# Designing a minibinder against a Bacteroides JAB-like toxin domain

The target was a JAB-like toxin 1 domain-containing protein from Bacteroides, and the sequence used may represent a single domain. Its binding site combined an exposed β-strand with a neighbouring helix. The binder was a miniprotein of 67 residues.

Target sequence: MHSMQAKEQKENRVKKSYGSTQDLETAATVFKFAADHTTVEWKLDVYDDNGTRTAVVATDRDPYGVDNGANAQNKLSVKGEKVIDIHSHLSGGTKGGAGNDFNLAKPQRKNAVYMKDNRVSTDKKGMIYEYTQNASRVNSIRVYDETDLFQYIKRK

Starting binder: MAYIEEKDGVQYVYIQRPNGSIIVIKILISDKEENKFKIIHIPATKKGKKLTLEELKKIYKEYLLKQ

The predicted pose of the binder on its target:
């Protein structure tokens, strides 16, 4: 017996999905594609294990949140400390973390929100908004394509 | 550009990047509340050409034969 899961499935059956890769450019591509083409939040976490970096891409299929990161890390057996914590907001959402995100933000890692910009005539553009525990926005970075997102997560 | 195909209880998402490389996301469809998806990166073999779904599937099949 099979049940179907789809990104556009009705929310009464919310399901978690997650995957990992050590190819950070691929991870950026998957995350941006998912964030740009779905109506739910996605997460991109990067873990560093003594210089070896693994990215986790995850969703709870929830338009208002994603907290699947620790579950995804555990279920995928990803080692190391989280050095980058990014999640997406739908267009029109807050430009930084909200509530619990600020409480969980850590100064030793990057904490950011990616948001697609629906106001431009060309699809696939967006912004990265960095934030801290004090709800301060540190930086705003224009994302024209997945290469810009990859360069962001490649840096420390 | 991207295509989605569902076959034999698996959903495949094919993404072709501008540099010609291909990402395949393989999701096992099940009755569980959670699923893992596999992210497969296939290096570019030809730049600049947009591929059809059938061409992407052929490339993916050839990639699997080399594993």
């Amino acid at each position: 017996m099979h049940s179907m899961q789809a990104k556009e499935q009705k929310e009464n059956r919310v399901k978690k999905s997650y995957g990992s890769t050590q190819d950070l450019e691929t991870a950026a591509t998957v995350f941006k594609f998912a964030a740009d083409h779905t109506t739910v939040e996605w997460k991109l976490d990067v873990y560093d294990d003594n210089g070896t970096r693994t990215a986790v891409v995850a969703t709870d299929r929830d338009p208002y949140g994603v907290d699947n990161g620790a579950n995804a890390q555990n279920k995928l057996s990803v080692k190391g400390e989280k050095v980058i914590d990014i999640h997406s907001h739908l267009s029109g959402g807050t430009k930084g973390g909200a509530g619990n995100d600020f409480n969980l933000a850590k100064p030793q890692r990057k904490n950011a929100v990616y948001m697609k910009d629906n106001r431009v005539s060309t699809d696939k553009k967006g912004m990265i908004y960095e934030y801290t525990q004090n709800a301060s926005r540190v930086n705003s970075i224009r994302v024209y394509d997945e290469t810009d997102l990859f360069q962001y997560i490649k840096r420390k | 550009m991207a295509y989605i195909e569902e076959k034999d209880g698996v959903q495949y998402v094919y993404i072709q990047r501008p540099n010609g490389s291909i990402i395949v996301i393989k999701i096992l469809i099940s009755d569980k509340e959670e699923n893992k998806f596999k992210i497969i990166h296939i290096p570019a073999t030809k730049k600049g050409k947009k591929l059809t779904l059938e061409e992407l599937k052929k490339i993916y099949k050839e990639y699997l034969l080399k594993q």

On the target, the strand ran from K16 to T21, the helix presented E25, T26, T29, V30 and F33, and another helix supplied K75 and L76. The binder laid its first three strands against the former helix and paired its fourth with the target strand.

All structures and outcomes here were computed rather than measured, and real binding may differ. Each round applied one or more replacements to the best design so far, called the incumbent, and was judged against it.

## The paired strand and the helix face

Round 1 tested E34M in the binder, and the prediction was worse binding. On the fourth strand, E34 had lain against target K16 and Y18, forming a hydrogen bond with Y18 and a salt bridge with K75. Methionine has no carboxylate, which probably mattered here. The variant could not be placed reliably on the target, and the starting design stayed the incumbent.

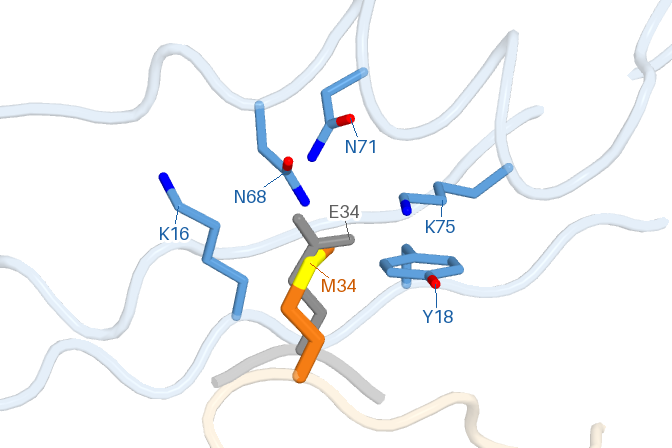
Binder replacement E34M near target K16, Y18 and K75, with the old side chain gray, the new one orange and target residues blue. Here and below, any dashes link polar atoms that lie close in one sampled model; a bond that most other predictions lack is treated as absent in the text.

In round 2, R17K with I39V gave what was predicted to be a far poorer binder than the incumbent. Binder R17, on the second strand, had formed a salt bridge with target E25 and a hydrogen bond with T29. Lysine keeps the charge but offers fewer hydrogen-bonding directions. Binder I39, on the fifth strand, had only grazed target G19 to T21, T26 and V30. Neither replacement could be blamed alone, and both were dropped.

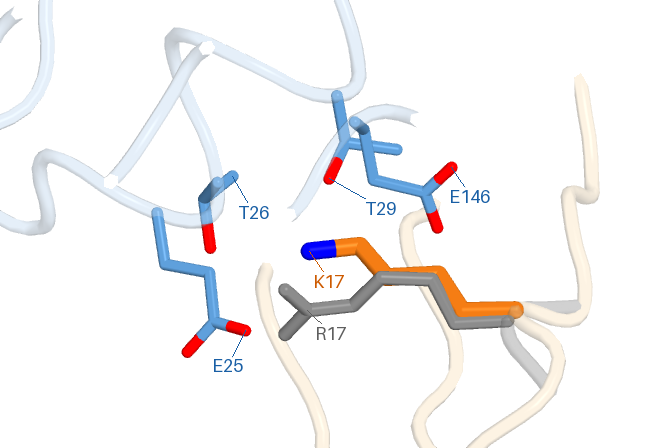
R17K, overlaid on the earlier pose, near target E25, T29 and E146.

The computed effect of I23Y and K36D in round 3 was a large reduction in binding. Binder I23, on the third strand, had rested on target T26 and T29, where a tyrosine ring may have been too bulky. Binder K36, on the fourth, had lain along target Y18, K75 and L76 and hydrogen-bonded to the K75 backbone. The short aspartate may not have spanned that surface. The pair was discarded.

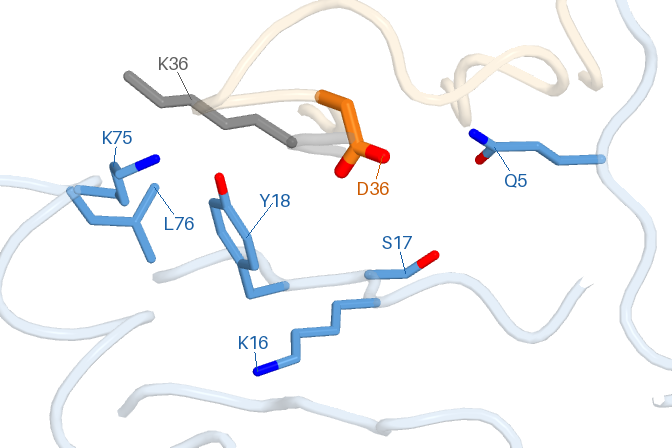
K36D, overlaid on the earlier pose, near target Y18, K75 and L76.

Given E33D, N35M and F37L in round 4, predicted binding dropped sharply. Binder E33 and N35 had paired with the target strand through backbone hydrogen bonds, which other side chains could in principle preserve. Binder F37, in the following loop, had covered target S17, Y18, G19, W42 and V57. Losing its ring was a plausible cause, although the replacements were not separated. None was kept.

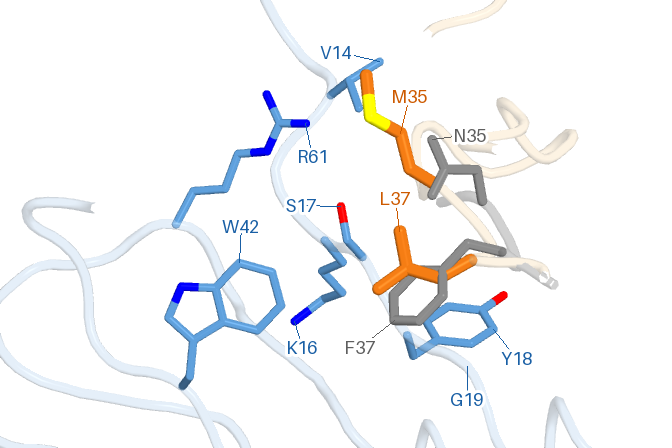
N35M and F37L near target K16, S17, Y18 and W42.

Round 5 combined D31W with I39V, and the expected consequence for complex formation was a large loss. Binder D31, in a loop, had just brushed target K15, and I39 had been similarly peripheral. Such light contacts did not explain the result. I39V had now appeared in two rejected variants, but never alone.

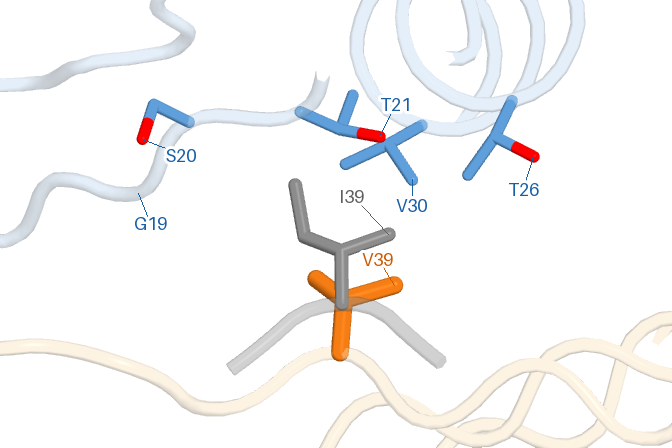
I39V near target G19, S20, T21, T26 and V30.

## The surfaces around target Y18

For K36W, F37M and I39N in round 6, the predicted call was far worse. The set put a bulky ring where binder K36 had lain against target Y18 and L76, a flexible chain in place of the F37 ring, and a polar amide near target V30. Any of these could have disturbed the fit. No dependable complex emerged, and the incumbent stood.

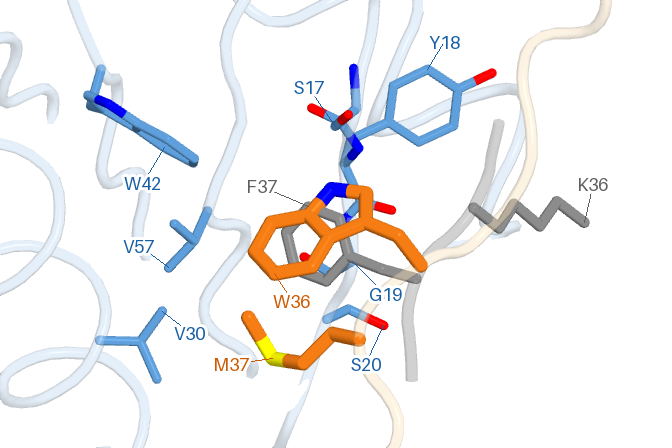
F37M and K36W near target Y18, G19, W42 and V57.

In round 7, F37G alone yielded a binder expected to be far poorer than the incumbent. Glycine could still offer a backbone hydrogen bond to target Y18, but it left nothing to cover W42 and V57 and made the loop more flexible. This isolated replacement suggested that the phenylalanine was an anchor, so F37 remained.

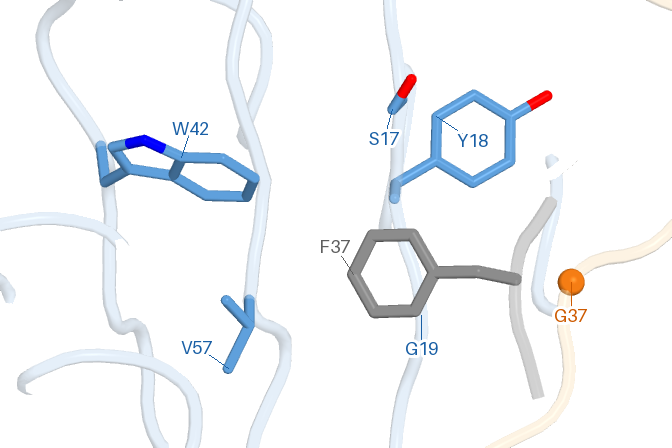
F37G, overlaid on the earlier pose, near target Y18, W42 and V57.

The modelled effect of A2E, K36T and F37L in round 8 was a reduction in binding. Binder A2, on the first strand, had sat against target F33, an unpromising neighbour for a charged group. Threonine shortened the reach of binder position 36, and leucine again removed the ring at 37. Why this rejected set suffered less than the one in round 4 was unclear.

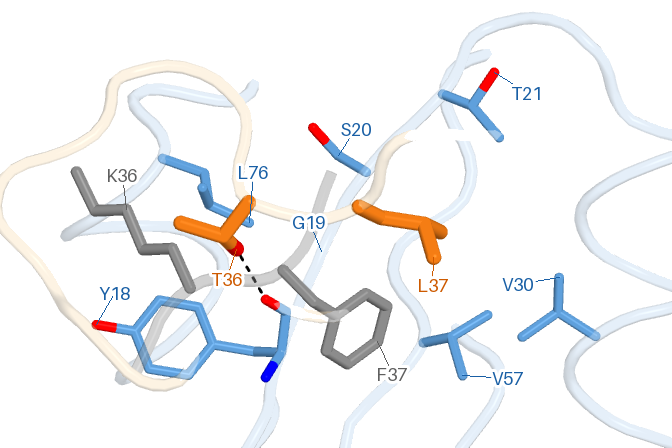
F37L and K36T near target Y18, V30, V57 and L76.

With K36N alone in round 9, predicted binding fell. Asparagine is shorter than lysine and probably could not reproduce its packing along target Y18 and L76 or its hydrogen bond to the K75 backbone. The variant's position was too uncertain to confirm this, and it was set aside.

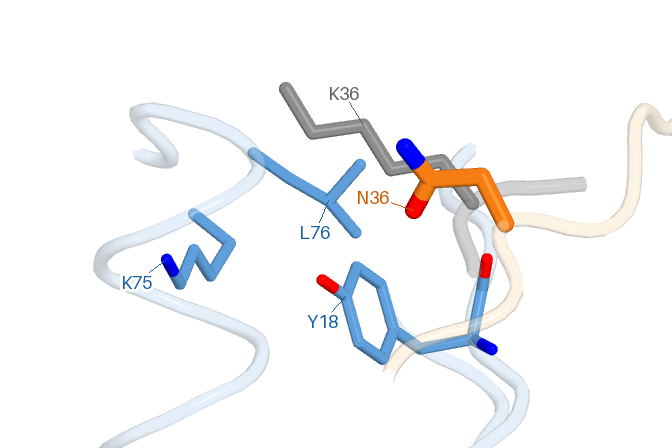
K36N near target Y18, K75 and L76.

Round 10 tested E34Q, and the computed consequence was a large loss of binding. Glutamine has nearly the shape of glutamate and can still form hydrogen bonds, but it cannot form a salt bridge with target K75. Together with E34M, this pointed to a need for negative charge, though it did not explain why glutamine fared worse than methionine. The starting design was still the incumbent.

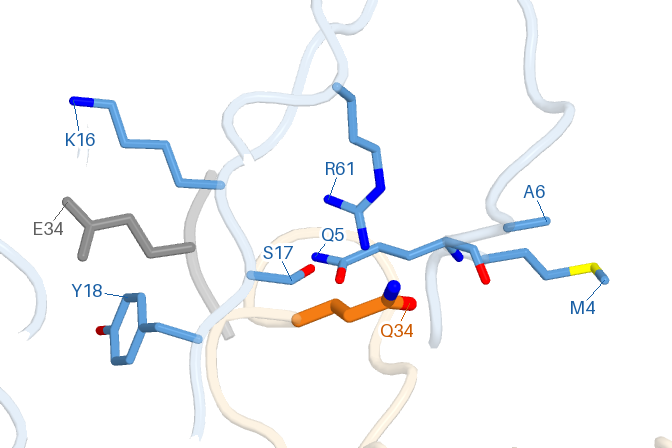
E34Q, overlaid on the earlier pose, near target K16, S17 and Y18.

## The helix face and target D23

For V13I and H41K in round 11, the predicted call was better. Binder H41, on the fifth strand, had made only glancing contact with target D23 and T26, whereas the longer, positively charged lysine formed a salt bridge with D23. On the binder's second strand, I13 touched target F33 more lightly than valine had. The salt bridge was the likelier source of the gain, although it was not tested alone. Both replacements entered the new incumbent.

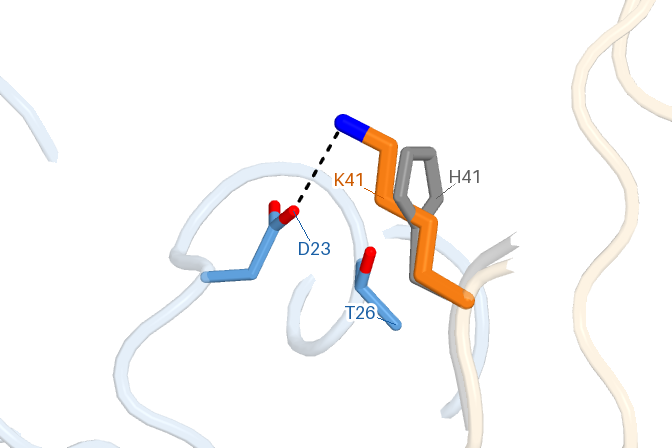
H41K near target D23 and T26.

In round 12, A2V, I23T and K41H produced a binder expected to be far poorer than the incumbent. Restoring histidine presumably gave up the salt bridge to target D23. Valine added bulk against target F33, while threonine offered less nonpolar surface to target T26 and T29. Their separate costs were unknown, and none was carried forward.

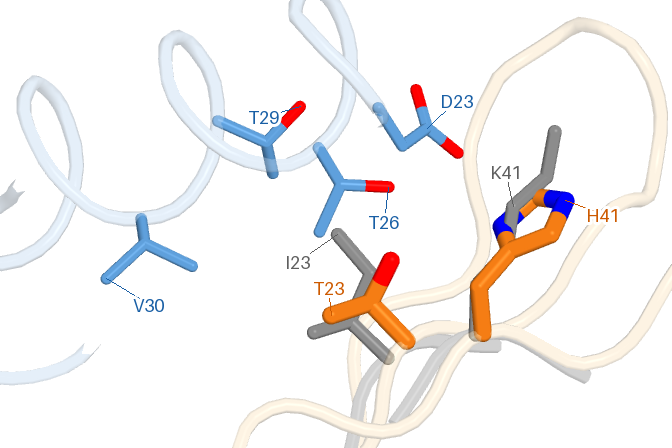
I23T and K41H near target D23, T26 and T29.

## The paired strand and its flanking residues

The predicted effect of K36E in round 13 was a large improvement in binding. In the incumbent, binder K36 had packed against target Y18 and K75 and hydrogen-bonded to the K75 backbone. Glutamate gave up the K75 contacts and lay against Y18 and L76. No new salt bridge appeared, so the contacts did not fully explain the gain.

Exchanging a positive charge for a negative one near target K75 may have helped. Removing the charge had not sufficed in K36N, however, and the shorter acid of K36D had lost ground in combination with I23Y. Both length and charge therefore seemed to matter. K36E joined the incumbent.

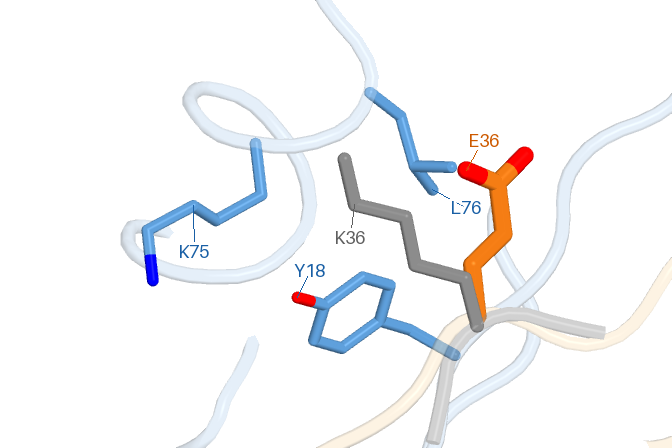
K36E near target Y18, K75 and L76.

Given I23N and E36Y in round 14, modelled binding dropped steeply. Tyrosine replaced the binder's newly gained acid with a large ring beside target Y18 and L76, and asparagine put a polar group into the packing against target T26 and T29. Either could have been costly, and both were discarded.

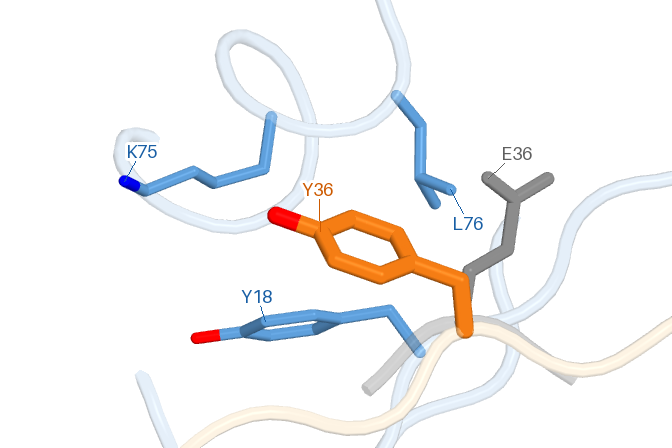
E36Y near target Y18, K75 and L76.

Round 15 combined I23L, E33R and E34S, with a large predicted loss of binding as the consequence. In the incumbent, binder E34 had hydrogen-bonded to target Y18 and N71 and formed a salt bridge with K75, a set of contacts that serine was unlikely to match. Arginine brought positive charge close to target K15 and K16, and leucine reshaped the contact with T26 and T29. The set was rejected, with no single cause established.

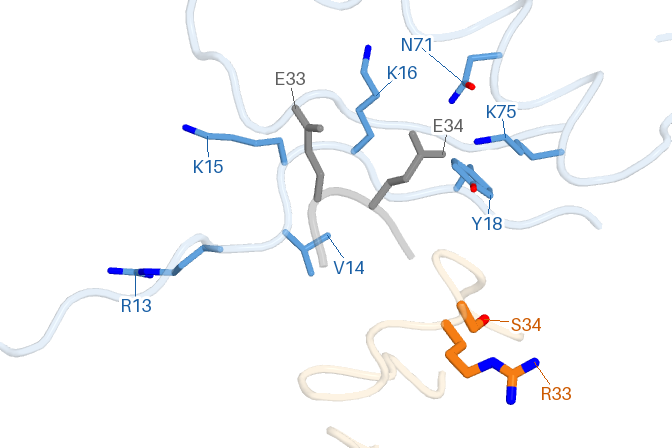
E34S and E33R, overlaid on the earlier pose, near target K15, K16, Y18 and K75.

For I13S, R17K and E34K in round 16, the computed call was far worse. Binder R17 had by then formed salt bridges with both target E25 and E146, which lysine might struggle to reach at once. E34K placed a like charge beside target K75, and I13S removed nonpolar surface near target F33. All three were plausible liabilities, and the incumbent was unchanged.

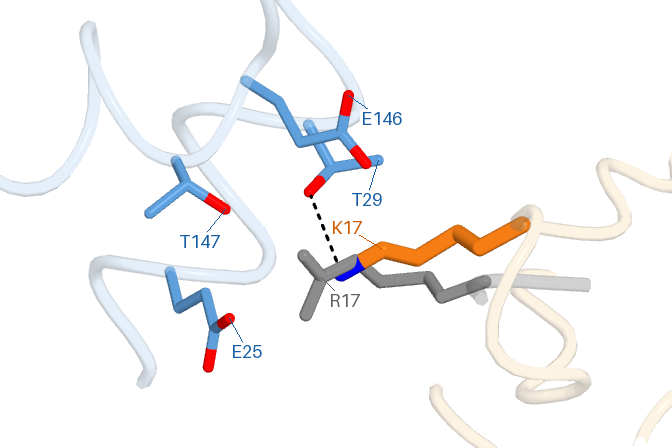
R17K near target E25, T29, E146 and T147.

In round 17, I27N, N35T and I40T gave a binder predicted to be better than the incumbent. Binder positions 27, in a loop, and 40, on the fifth strand, had no persistent target contact before or after. T35 kept the backbone pairing with target K16 and Y18 but lost asparagine's contacts with V14 and S17. Elsewhere, binder I15 gained packing on target T29, R17 a hydrogen bond to T147, and L28 a backbone hydrogen bond to S17, while E34 lost its bond to N71. Threonine's preference for strands may have helped the interface settle, but no replacement was isolated. All three were kept.

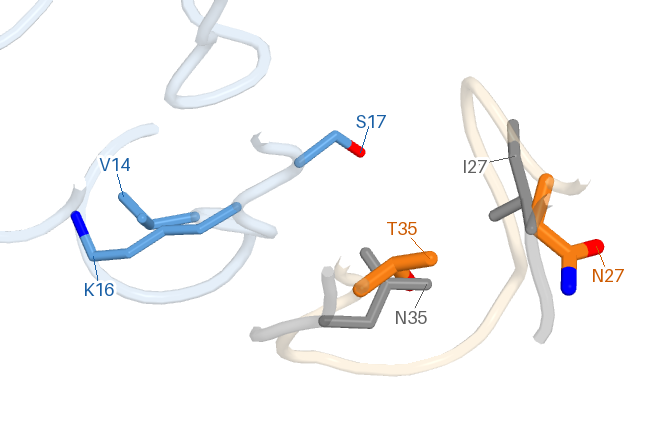
N35T and I27N near target V14, K16 and S17.

## The complex as a whole

The round 17 design was the best overall, carrying V13I, I27N, N35T, K36E, I40T and H41K. It was predicted to bind far better than the starting design, and its interface was modelled with confidence.

Final binder: MAYIEEKDGVQYIYIQRPNGSIIVIKNLISDKEETEFKITKIPATKKGKKLTLEELKKIYKEYLLKQ

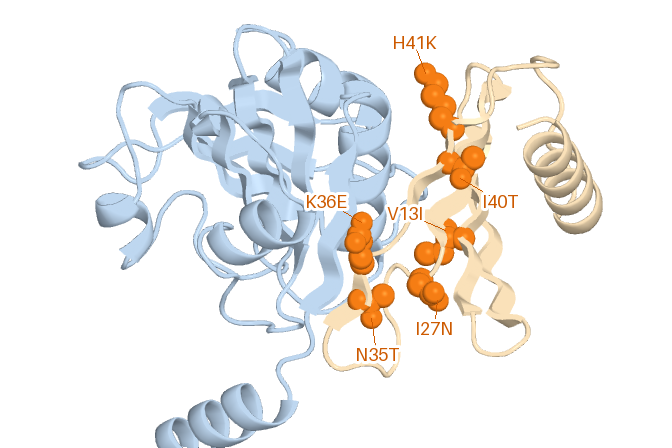
The final complex, with the target pale blue, the binder pale orange and side chains that differ from the start shown as orange spheres.

## What the target wanted from a binder

The predictions favored backbone pairing with target K16 and Y18 through binder positions 33, 35 and 37. The clearest side-chain preferences lay along this stretch: glutamate at 34 for target Y18 and K75, glutamate at 36 against Y18 and L76, and phenylalanine at 37 over the strand and V57.

On the helix side, the favored design set nonpolar binder residues A2, I4, I13, I15, I23, I25 and I39 against target T26, T29, V30 and F33, while binder L28 and I29 covered target W42. Arginine at 17 met target E25 and E146, and lysine at 41 met D23. Evidence for these positions was less direct, resting on contacts or combined replacements.

The predictions argued most clearly against neutralizing binder position 34, putting asparagine at 36 or stripping the side chain from 37. More tentatively, they disfavored other short or bulky residues at 36, aliphatic substitutes at 37, lysine at 17, and departures from isoleucine at 23 and 39.